The starting design is a nanobody of 116 residues, modelled against shikimate kinase from an Acidobacteriota bacterium.

Target sequence: MTTTKLYLVGFMAAGKSTLAHALASTLRWNAVDTDALVEERQGASIAEIFATHGEAAFRAAERTALEELAPRQQLVVATGGGLYVDPENRALIDRDGVAIWLDVSLKRIIERLPRDGRRPLAADRVGLERLYEARKSAYRQAHLRLDADAAGPDELVERVHEWLGRQPQTK

Starting nanobody: EVQLVESGGGQVETGGSLRLSCQASGSFFSNYPTAWFRQRPGKEREFVATIKPGDGSTTYGSSVKGRFTISRDNAKSTVYLQMNSLKPEDTAVYYCYALLEEFQSWGQGTQVTVSS

Modelled complex:
């Protein structure tokens, strides 16, 4: 096994951070969250960065955080939902490690969002659907897809270990 | 998109207190990182406080830390800013802000005036 870095990609609320910690535990590696790393390096929350400096500044900080991870090893990296969408970030990840798409249907993502006893309005759902579909084409480029609609973290960890144990196969 | 409406501004003497409210419309309010910003006369808009949806962690601008408290009530779709020990330098228009992924929303602002 020569793989020393796993990148979890996928839509918001897909459970990337939970899976990253579970995988890191079983591999005896460390878990890192790119959104947390951006906030630590910038000394500001993502909301503050967007509001003060705009989305382009956040995406630049996100790229810098990704580049900081390049010399590190034995990591499971939970990525922000928009990170793998950028082709340059995707190329960096694909050179540096293995990308794993945590594939959760939008229906299940909506069910997982914190609730205040209300369902999403139709207009809010349309916006989420458009974003979800727009990002899905990028996530499909990951090396491994995990169908996580019904699976818990323990089962997903086992699937990743099984896939890693088989090693790269002829395409 | 979330619509945000601020209230609770007004005039208060130095050393006084005010509580600002930001009422949100829209579904996913409990999932939005939310923040307060302010614009003092002749100055650029500056960060005041933020609160995250998950663990409720907060961060404050250095000029207000220890005097202001941000909080949220998800059942009411409302974010609050409790402003204590107010100074003339706190005179500003206060704006509520919410971010979900790349979707941003700003309120219209509410005026706070702190007299000497």
């Amino acid at each position: 096994m020569t793989t020393t870095k796993l990148y979890l990609v996928g839509f918001m609320a897909a459970g990337k951070s939970t899976l990253a910690h579970a995988l890191a535990s079983t591999l005896r590696w460390n878990a890192v969250d790119t959104d947390a790393l951006v906030e630590e390096r910038q000394g500001a929350s993502i909301a503050e960065i967007f509001a003060t400096h705009g989305e382009a500044a956040f995406r630049a900080a996100e790229r810098t955080a990704l580049e900081e991870l390049a010399p590190r090893q034995q990591l499971v990296v939970a990525t922000g939902g928009g990170l793998y969408v950028d082709p340059e970030n995707r190329a960096l990840i694909d050179r540096d490690g293995v990308a794993i798409w945590l594939d959760v249907s939008l229906k299940r993502i909506i069910e997982r969002l914190p609730r205040d006893g209300r369902r999403p309005l139709a207009a809010d759902r349309v916006g989420l659907e458009r974003l979800y579909e727009a990002r899905k084409s990028a996530y499909r480029q990951a090396h491994l897809r995990l169908d996580a609609d019904a699976a818990g973290p323990d089962e997903l960890v086992e699937r990743v270990h099984e896939w890693l144990g088989r090693q790269p196969q002829t395409k | 998109e979330v619509q945000l409406v601020e209230s609770g501004g007004g005039q208060v003497e130095t050393g006084g207190s005010l509580r600002l409210s930001c009422q949100a419309s829209g579904s996913f309010f409990s999932n939005y990182p939310t923040a307060w910003f302010r614009q003092r006369p002749g100055k650029e808009r500056e960060f005041v406080a933020t609160i995250k949806p998950g663990d409720g962690s907060t961060t404050y601008g250095s000029s207000v830390k220890g005097r202001f408290t941000i909080s949220r009530d998800n059942a009411k779709s409302t974010v609050y800013l409790q402003m204590n020990s107010l100074k003339p330098e706190d005179t500003a228009v206060y704006y509520c802000y919410a971010l979900l992924e790349e979707f941003q929303s700003w309120g219209q602002g509410t005026q706070v005036t702190v007299s000497s």

Numbering runs sequentially along each chain and follows no antibody scheme. The binder's CDR1 loop lies against the target between Leu113 and Leu128. Its CDR3 spans the target helix bearing Ala47, Phe50 and Ala51 and a patch formed by Met12, Leu131 and Arg135. Framework residues also lean on that helix, and CDR2 reaches target Glu39. All structures and effects described here are computed predictions, untested by experiment. Each step alters the template, meaning the best binder so far.

## Step 1: Tyr97→Val

Tyr97, in CDR3, rests on target Ala47 and Ala51 and hydrogen-bonds to the Ala51 backbone. With Tyr97→Val, predicted affinity falls sharply, and the template keeps tyrosine. The variant has no reliable placement on the target; valine is probably too short to reach the helix.

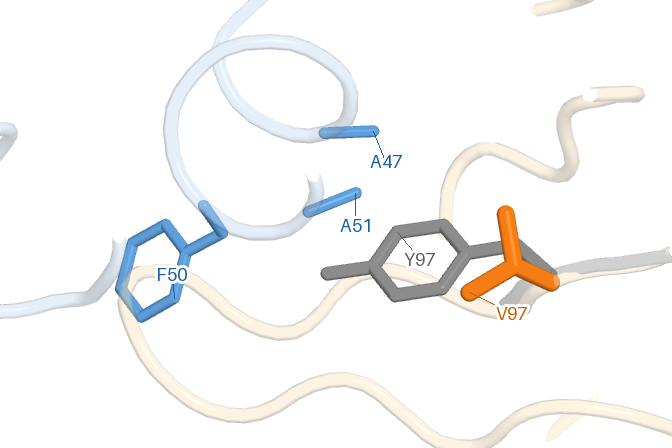
Tyr97→Val overlaid on the template's pose, with the old side chain gray, the new one orange, and target Ala47, Phe50 and Ala51 blue. Throughout, dashed lines are the polar contacts of just the one model drawn; the text goes by what most predictions agree on, which may be fewer bonds.

## Step 2: Phe28→Pro

Phe28, in CDR1, nestles among target Leu113, Pro120, Asp124 and Leu128. Introduced into the template, proline produces a large loss in predicted binding and is dropped. It only grazes Leu113, and binder Ser27 loses its hydrogen bonds to target Leu121 and Asp124. Proline removes much nonpolar surface and may also distort the loop.

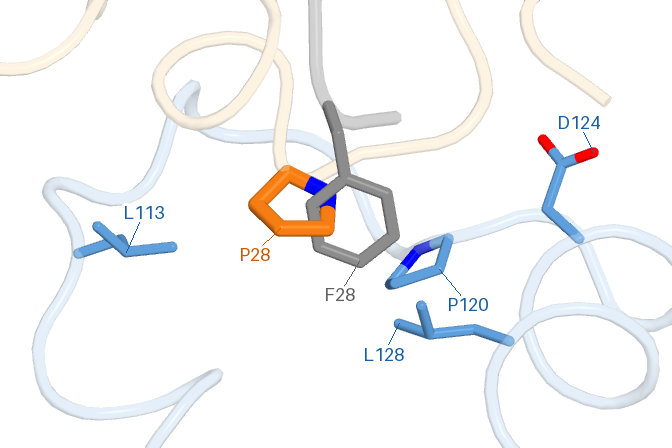
Phe28→Pro beside target Leu113, Pro120, Asp124 and Leu128.

## Step 3: Phe28→Tyr + Ser30→Ala + Phe103→Leu

Phe28 occupies the site around target Leu113, Ser30 hydrogen-bonds to the backbone of target Pro114, and Phe103, in CDR3, touches target Leu131. One would expect this variant to bind about as tightly as the template, which stays unchanged. Tyr28 meets target Ile110, Leu113, Asp124 and Leu128, while Ala30 and Leu103 still touch their predecessors' partners. Similar packing may explain the tie, though opposing effects could cancel.

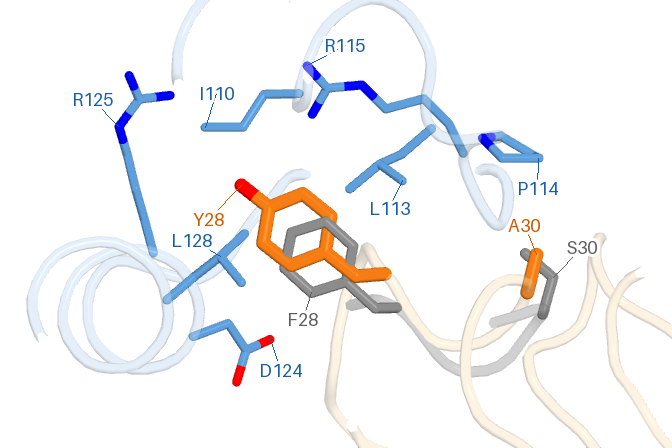
Phe28→Tyr + Ser30→Ala amid target Ile110, Leu113, Pro114, Asp124 and Leu128.

## Step 4: Tyr97→Trp

A larger ring replaces the tyrosine lying on target Ala47 and Ala51. The predicted effect on binding is strongly negative, so tyrosine stays. No dependable binding arrangement emerges, suggesting that aromatic character alone is insufficient here.

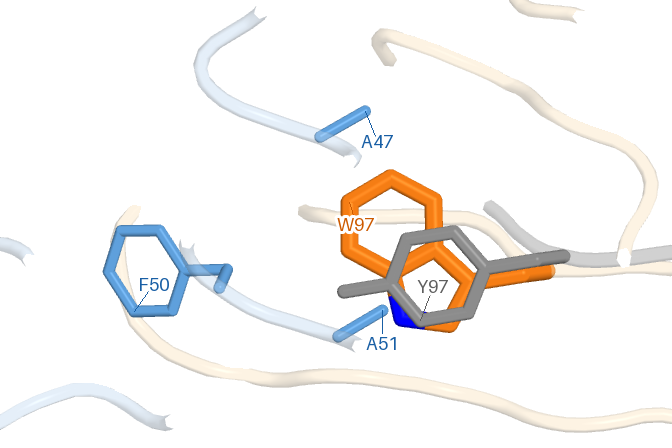
Tyr97→Trp near target Ala47, Phe50 and Ala51.

## Step 5: Tyr97→Leu

Leucine removes both the ring that covers those target alanines and the hydroxyl that reaches the Ala51 backbone. With this change, computed affinity falls steeply, and the template stands. The variant cannot be placed with confidence. Tyrosine's particular shape and reach seem to matter more than hydrophobicity alone.

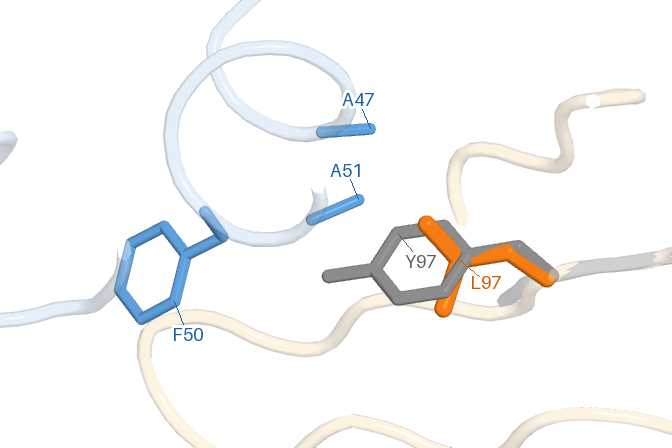
Tyr97→Leu overlaid on the template's pose, with target Ala47, Phe50 and Ala51.

## Step 6: Leu99→Ile

Leu99, in CDR3, sits against target Ile46, Ala47 and Phe50. Placed in the template, isoleucine produces a loss in modelled binding and is set aside. It retains Ala47 and Phe50 but misses Ile46, plausibly because its branch lies closer to the backbone.

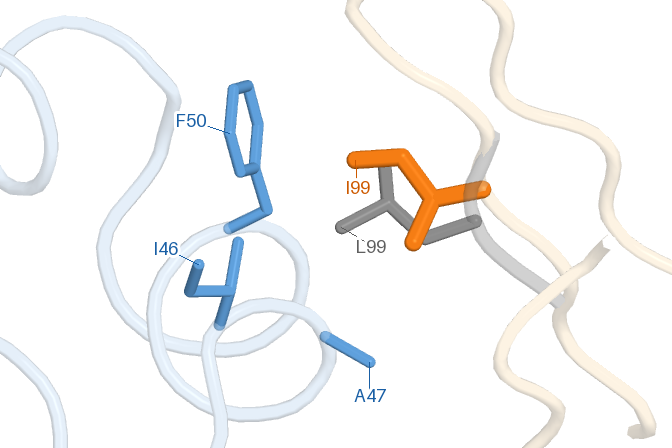
Leu99→Ile against target Ile46, Ala47 and Phe50.

## Step 7: Leu99→Val

Valine shortens the side chain that spans target Ile46, Ala47 and Phe50. One would expect this variant to bind far more weakly than the template, so leucine remains. Its position on the target is uncertain, but shorter reach probably compounds the early branching it shares with isoleucine.

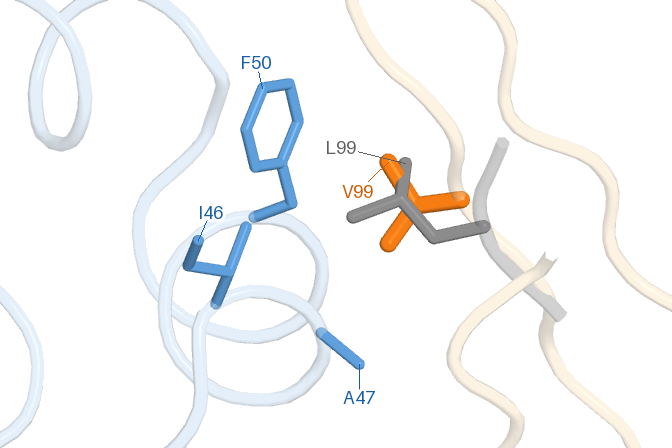
Leu99→Val with target Ile46, Ala47 and Phe50.

## Step 8: Ser30→Ile

This CDR1 change removes the hydroxyl that bonds to the backbone of target Pro114. Its predicted effect on binding is about neutral, and it is not adopted. Ile30 lies along target Pro114, Arg115 and Asp116, where added packing may offset the lost bond.

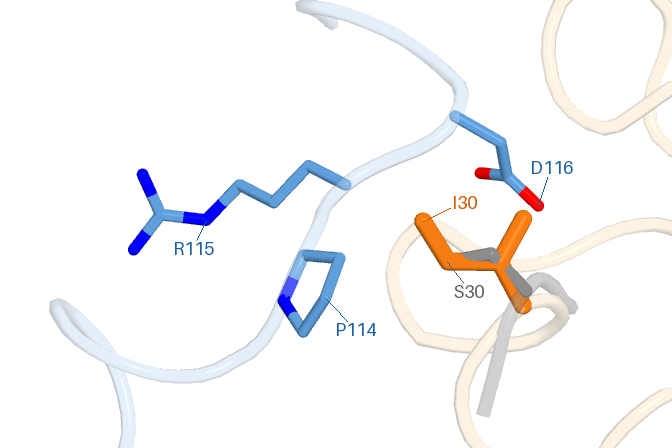
Ser30→Ile alongside target Pro114, Arg115 and Asp116.

## Step 9: Leu99→Phe

An aromatic ring replaces the leucine contacting target Ile46, Ala47 and Phe50. With phenylalanine, predicted affinity falls greatly, and the template keeps leucine. The model gives no trustworthy complex; the rigid ring may be too bulky for the site.

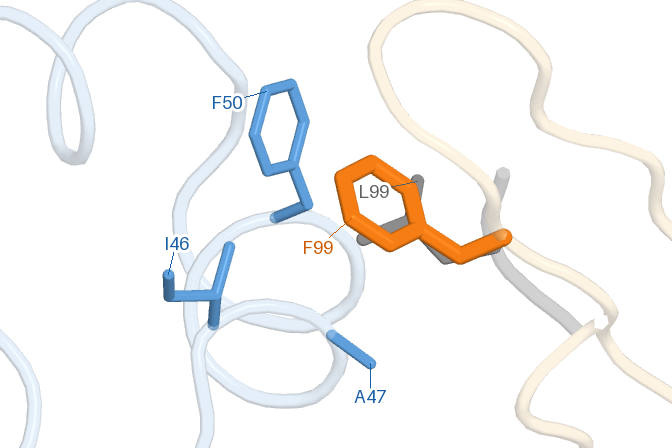
Leu99→Phe near target Ile46, Ala47 and Phe50.

## Step 10: Tyr97→Trp + Leu99→Lys + Leu100→Phe

Tyr97 and Leu99 cover the target helix around Ala47, while Leu100 touches target Met12. Introduced together, the changes produce a loss in predicted binding and are discarded. Trp97 contacts target Ala47, Phe50 and Ala51, Lys99 keeps only Phe50, and Phe100 reaches Met12 and Leu128. The loss is smaller than with Trp97 alone, so its companions may help accommodate it, although their contributions cannot be separated.

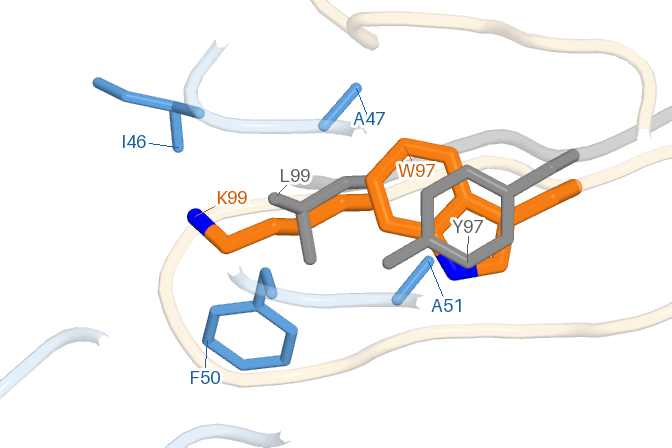
Tyr97→Trp + Leu99→Lys facing target Ile46, Ala47, Phe50 and Ala51.

## Step 11: Lys52→His

Lys52, in CDR2, forms a salt bridge with target Glu39. One would expect the histidine variant to bind much more weakly than the template, and lysine is retained. No convincing placement is found. Histidine, shorter and mostly uncharged at neutral pH, probably cannot maintain the bridge.

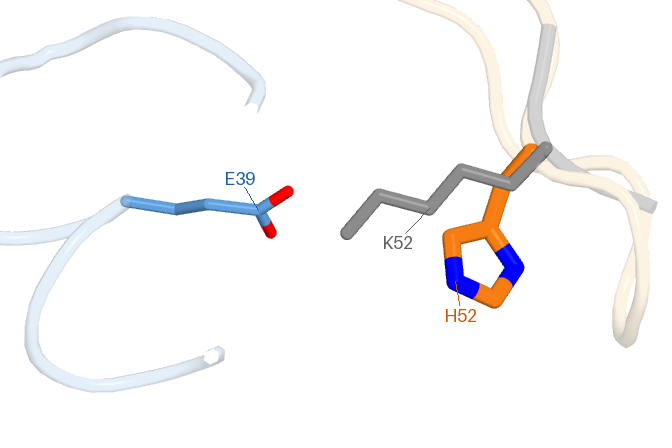
Lys52→His overlaid on the template's pose, with target Glu39.

## Step 12: Gly26→Asn

Gly26, in CDR1, only brushes target Leu121 and Asp124. The effect of asparagine on predicted binding is positive, and this variant becomes the template. Asn26 rests against Asp124, and its backbone hydrogen-bonds to target Arg118. Binder Ser27 gives up contacts with target Pro120 and Leu121, while binder Glu101 and Glu102 gain packing. The benefit may reflect both the added side chain and a wider settling of the interface.

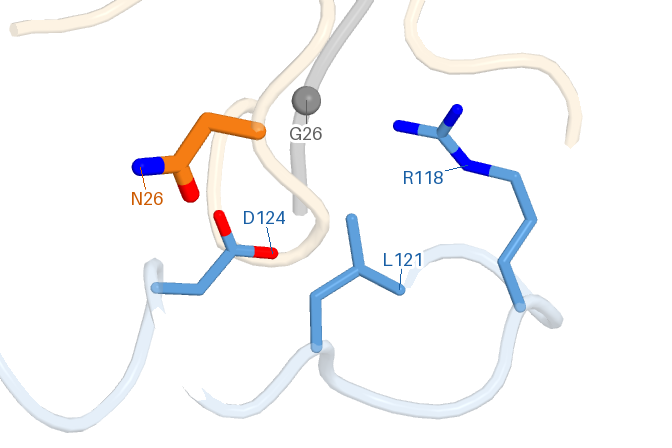
Gly26→Asn beside target Arg118, Leu121 and Asp124.

## Step 13: Ser30→Ile + Tyr97→Trp + Phe103→Asp

In the new template, Ser30 bonds to target Pro114, Tyr97 lies on target Ala47 and Ala51, and Phe103 touches target Leu131. With these changes, modelled affinity falls, and none is kept. Ile30 touches Pro114 and Trp97 adds target Phe50, but Asp103 finds no lasting partner. Binder Leu99 also slips off target Ile46 and Ala47, and Asn26 loses its backbone bond. Reduced nonpolar packing is a plausible cause, though no single change can be blamed.

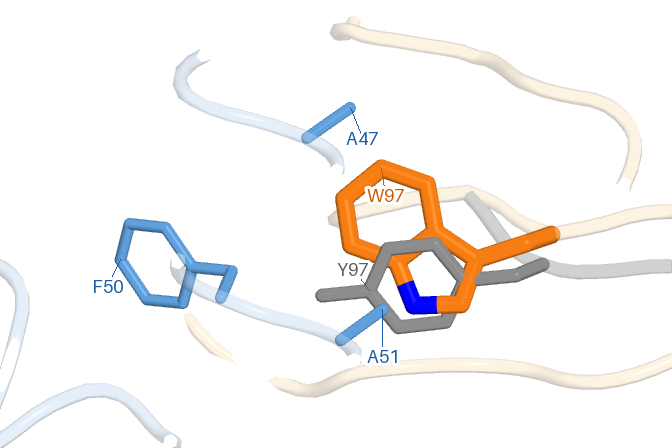
Tyr97→Trp against target Ala47, Phe50 and Ala51.

## Step 14: Glu102→Leu

Glu102, in CDR3, forms salt bridges with target Arg59 and Arg135 while touching Phe50 and the like-charged Glu55. Introduced into the template, leucine produces a loss in computed binding, so glutamate stays. Leu102 touches only Glu55, and binder Asn26 and Ser77 lose hydrogen bonds to target Arg118. Attraction to the arginines apparently outweighs repulsion from Glu55.

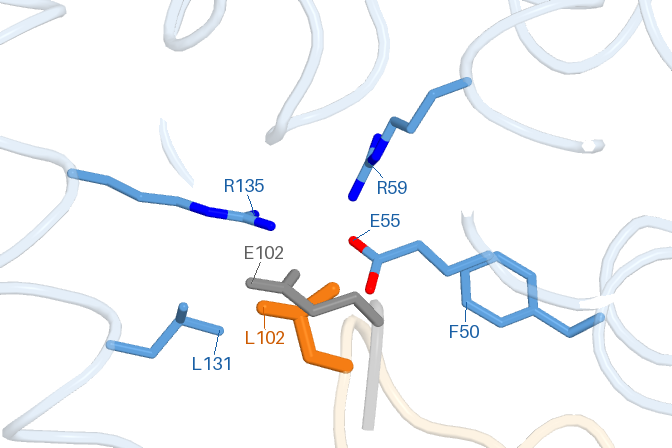
Glu102→Leu among target Phe50, Glu55, Arg59, Leu131 and Arg135.

## Step 15: Pro33→Glu

Pro33, in CDR1, makes only glancing contact with target Ala47. One would expect the glutamate variant to bind far more tightly, and it becomes the template. Glu33 lies against Ala47 and hydrogen-bonds to its backbone and to target Ser45. These residues sit at the start of a helix, where exposed backbone amides favor a negative charge. Such capping may explain the gain despite the nearby acidic Glu39 of the target.

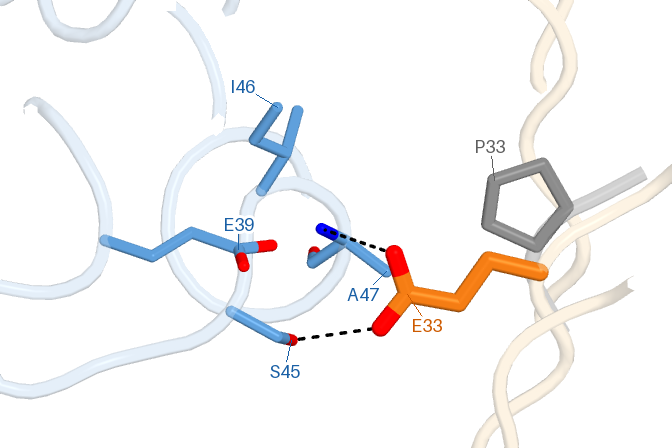
Pro33→Glu with target Glu39, Ser45, Ile46 and Ala47.

## Step 16: Asn26→Ser + Asn31→Arg + Phe103→Arg

Asn26 touches target Asp124, Asn31 contacts target Leu113 and Pro114 and bonds to the latter's backbone, and Phe103 covers target Gly127 and Leu131. The combined effect on predicted binding is strongly negative, leaving the template unchanged. Ser26 bonds to Asp124, but binder Ser27 loses its bonds to target Asp116 and Asp124. Arg31 keeps only Leu113, and Arg103 only Gly127. A disrupted CDR1 network and lost packing on Leu131 may both contribute.

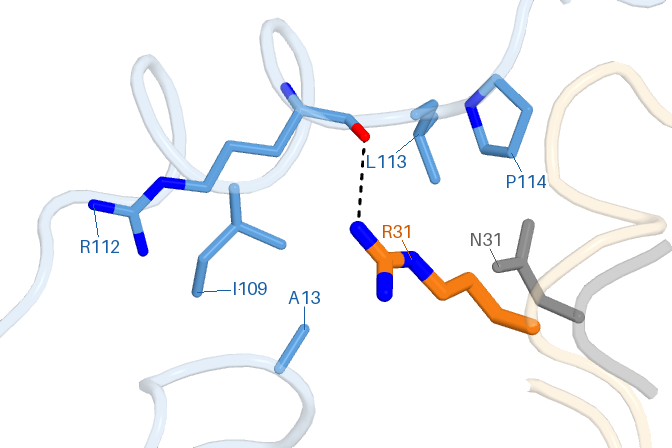
Asn31→Arg near target Ala13, Ile109, Arg112, Leu113 and Pro114.

## Step 17: Phe28→His

Phe28 now lies among target Ile110, Leu113, Arg115, Asp124 and Arg125. With histidine, predicted affinity falls sharply, and phenylalanine is kept. His28 touches only target Leu113 and Leu121. Taken with the proline and tyrosine variants, this suggests that the site needs a large, mostly nonpolar ring.

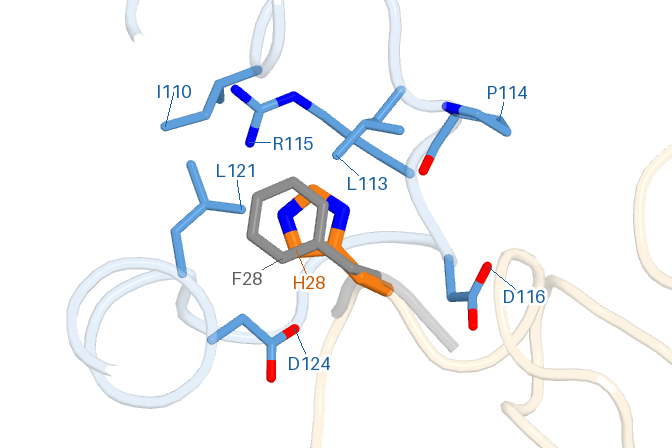
Phe28→His amid target Ile110, Leu113, Arg115, Leu121 and Asp124.

## Step 18: Ser30→Ala + Thr34→Val + Gly54→Ile

Ser30 bonds to the backbone of target Pro114, whereas Thr34 in CDR1 and Gly54 in CDR2 make no persistent contact with the target. Introduced into the template, the changes produce a gain in predicted binding and are carried forward. Ala30 and Ile54 both rest on Pro114, while Val34 stays off the interface. Nonpolar cover for the proline may account for the gain, but no change is tested alone.

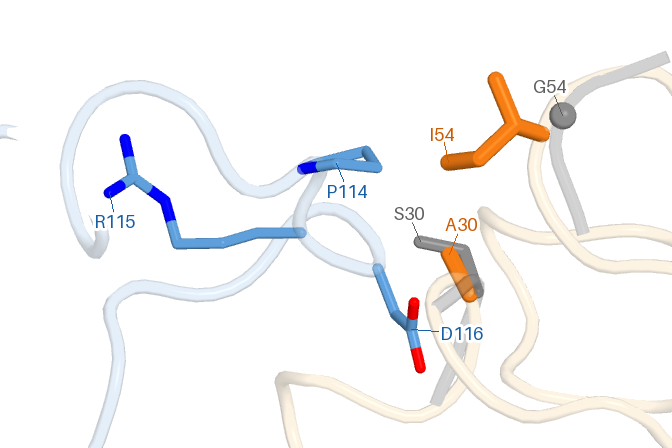
Ser30→Ala + Gly54→Ile beside target Pro114, Arg115 and Asp116.

## The resulting design and the target's preferences

The best design carries Gly26→Asn + Ser30→Ala + Pro33→Glu + Thr34→Val + Gly54→Ile. It is predicted to bind far better than the starting design, with a confidently modelled interface.

Final nanobody: EVQLVESGGGQVETGGSLRLSCQASNSFFANYEVAWFRQRPGKEREFVATIKPIDGSTTYGSSVKGRFTISRDNAKSTVYLQMNSLKPEDTAVYYCYALLEEFQSWGQGTQVTVSS

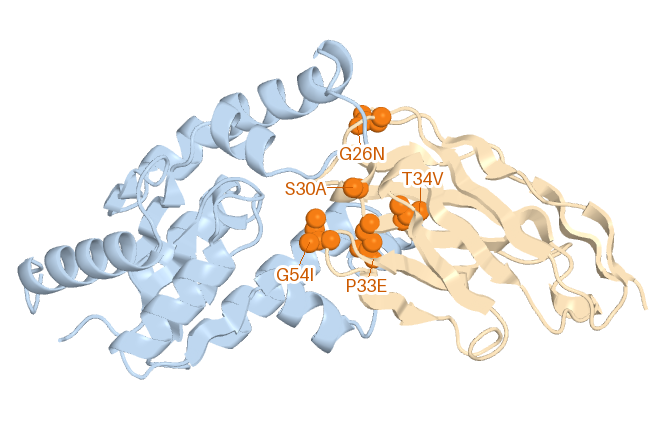
The final complex, with the target pale blue, the binder pale orange, and side chains that differ from the start as orange spheres.

At the target helix around Ala47, the predictions favor a binder with closely fitted side chains: tyrosine at 97 and leucine at 99. They also favor glutamate at 33 to hydrogen-bond at the start of that helix, the change with the largest predicted gain. Charge pairing appears worth preserving, with binder Lys52 facing target Glu39 and binder Glu102 facing target Arg135.

Along the target stretch from Ile110 to Leu131, they favor a large aromatic ring at binder position 28 and asparagine at 26, probably supported by the hydrogen bonds of Ser27 and Asn31. Position 30 is permissive. Nonpolar side chains at 54 and 103 appear to suit target Pro114 and Leu131, respectively, although that evidence comes only from combined changes.

The predictions argue against reshaping positions 97 and 99, even conservatively, against proline or histidine at 28, and against removing the charges at 52 and 102. With less certainty, they also disfavor a charge at 103.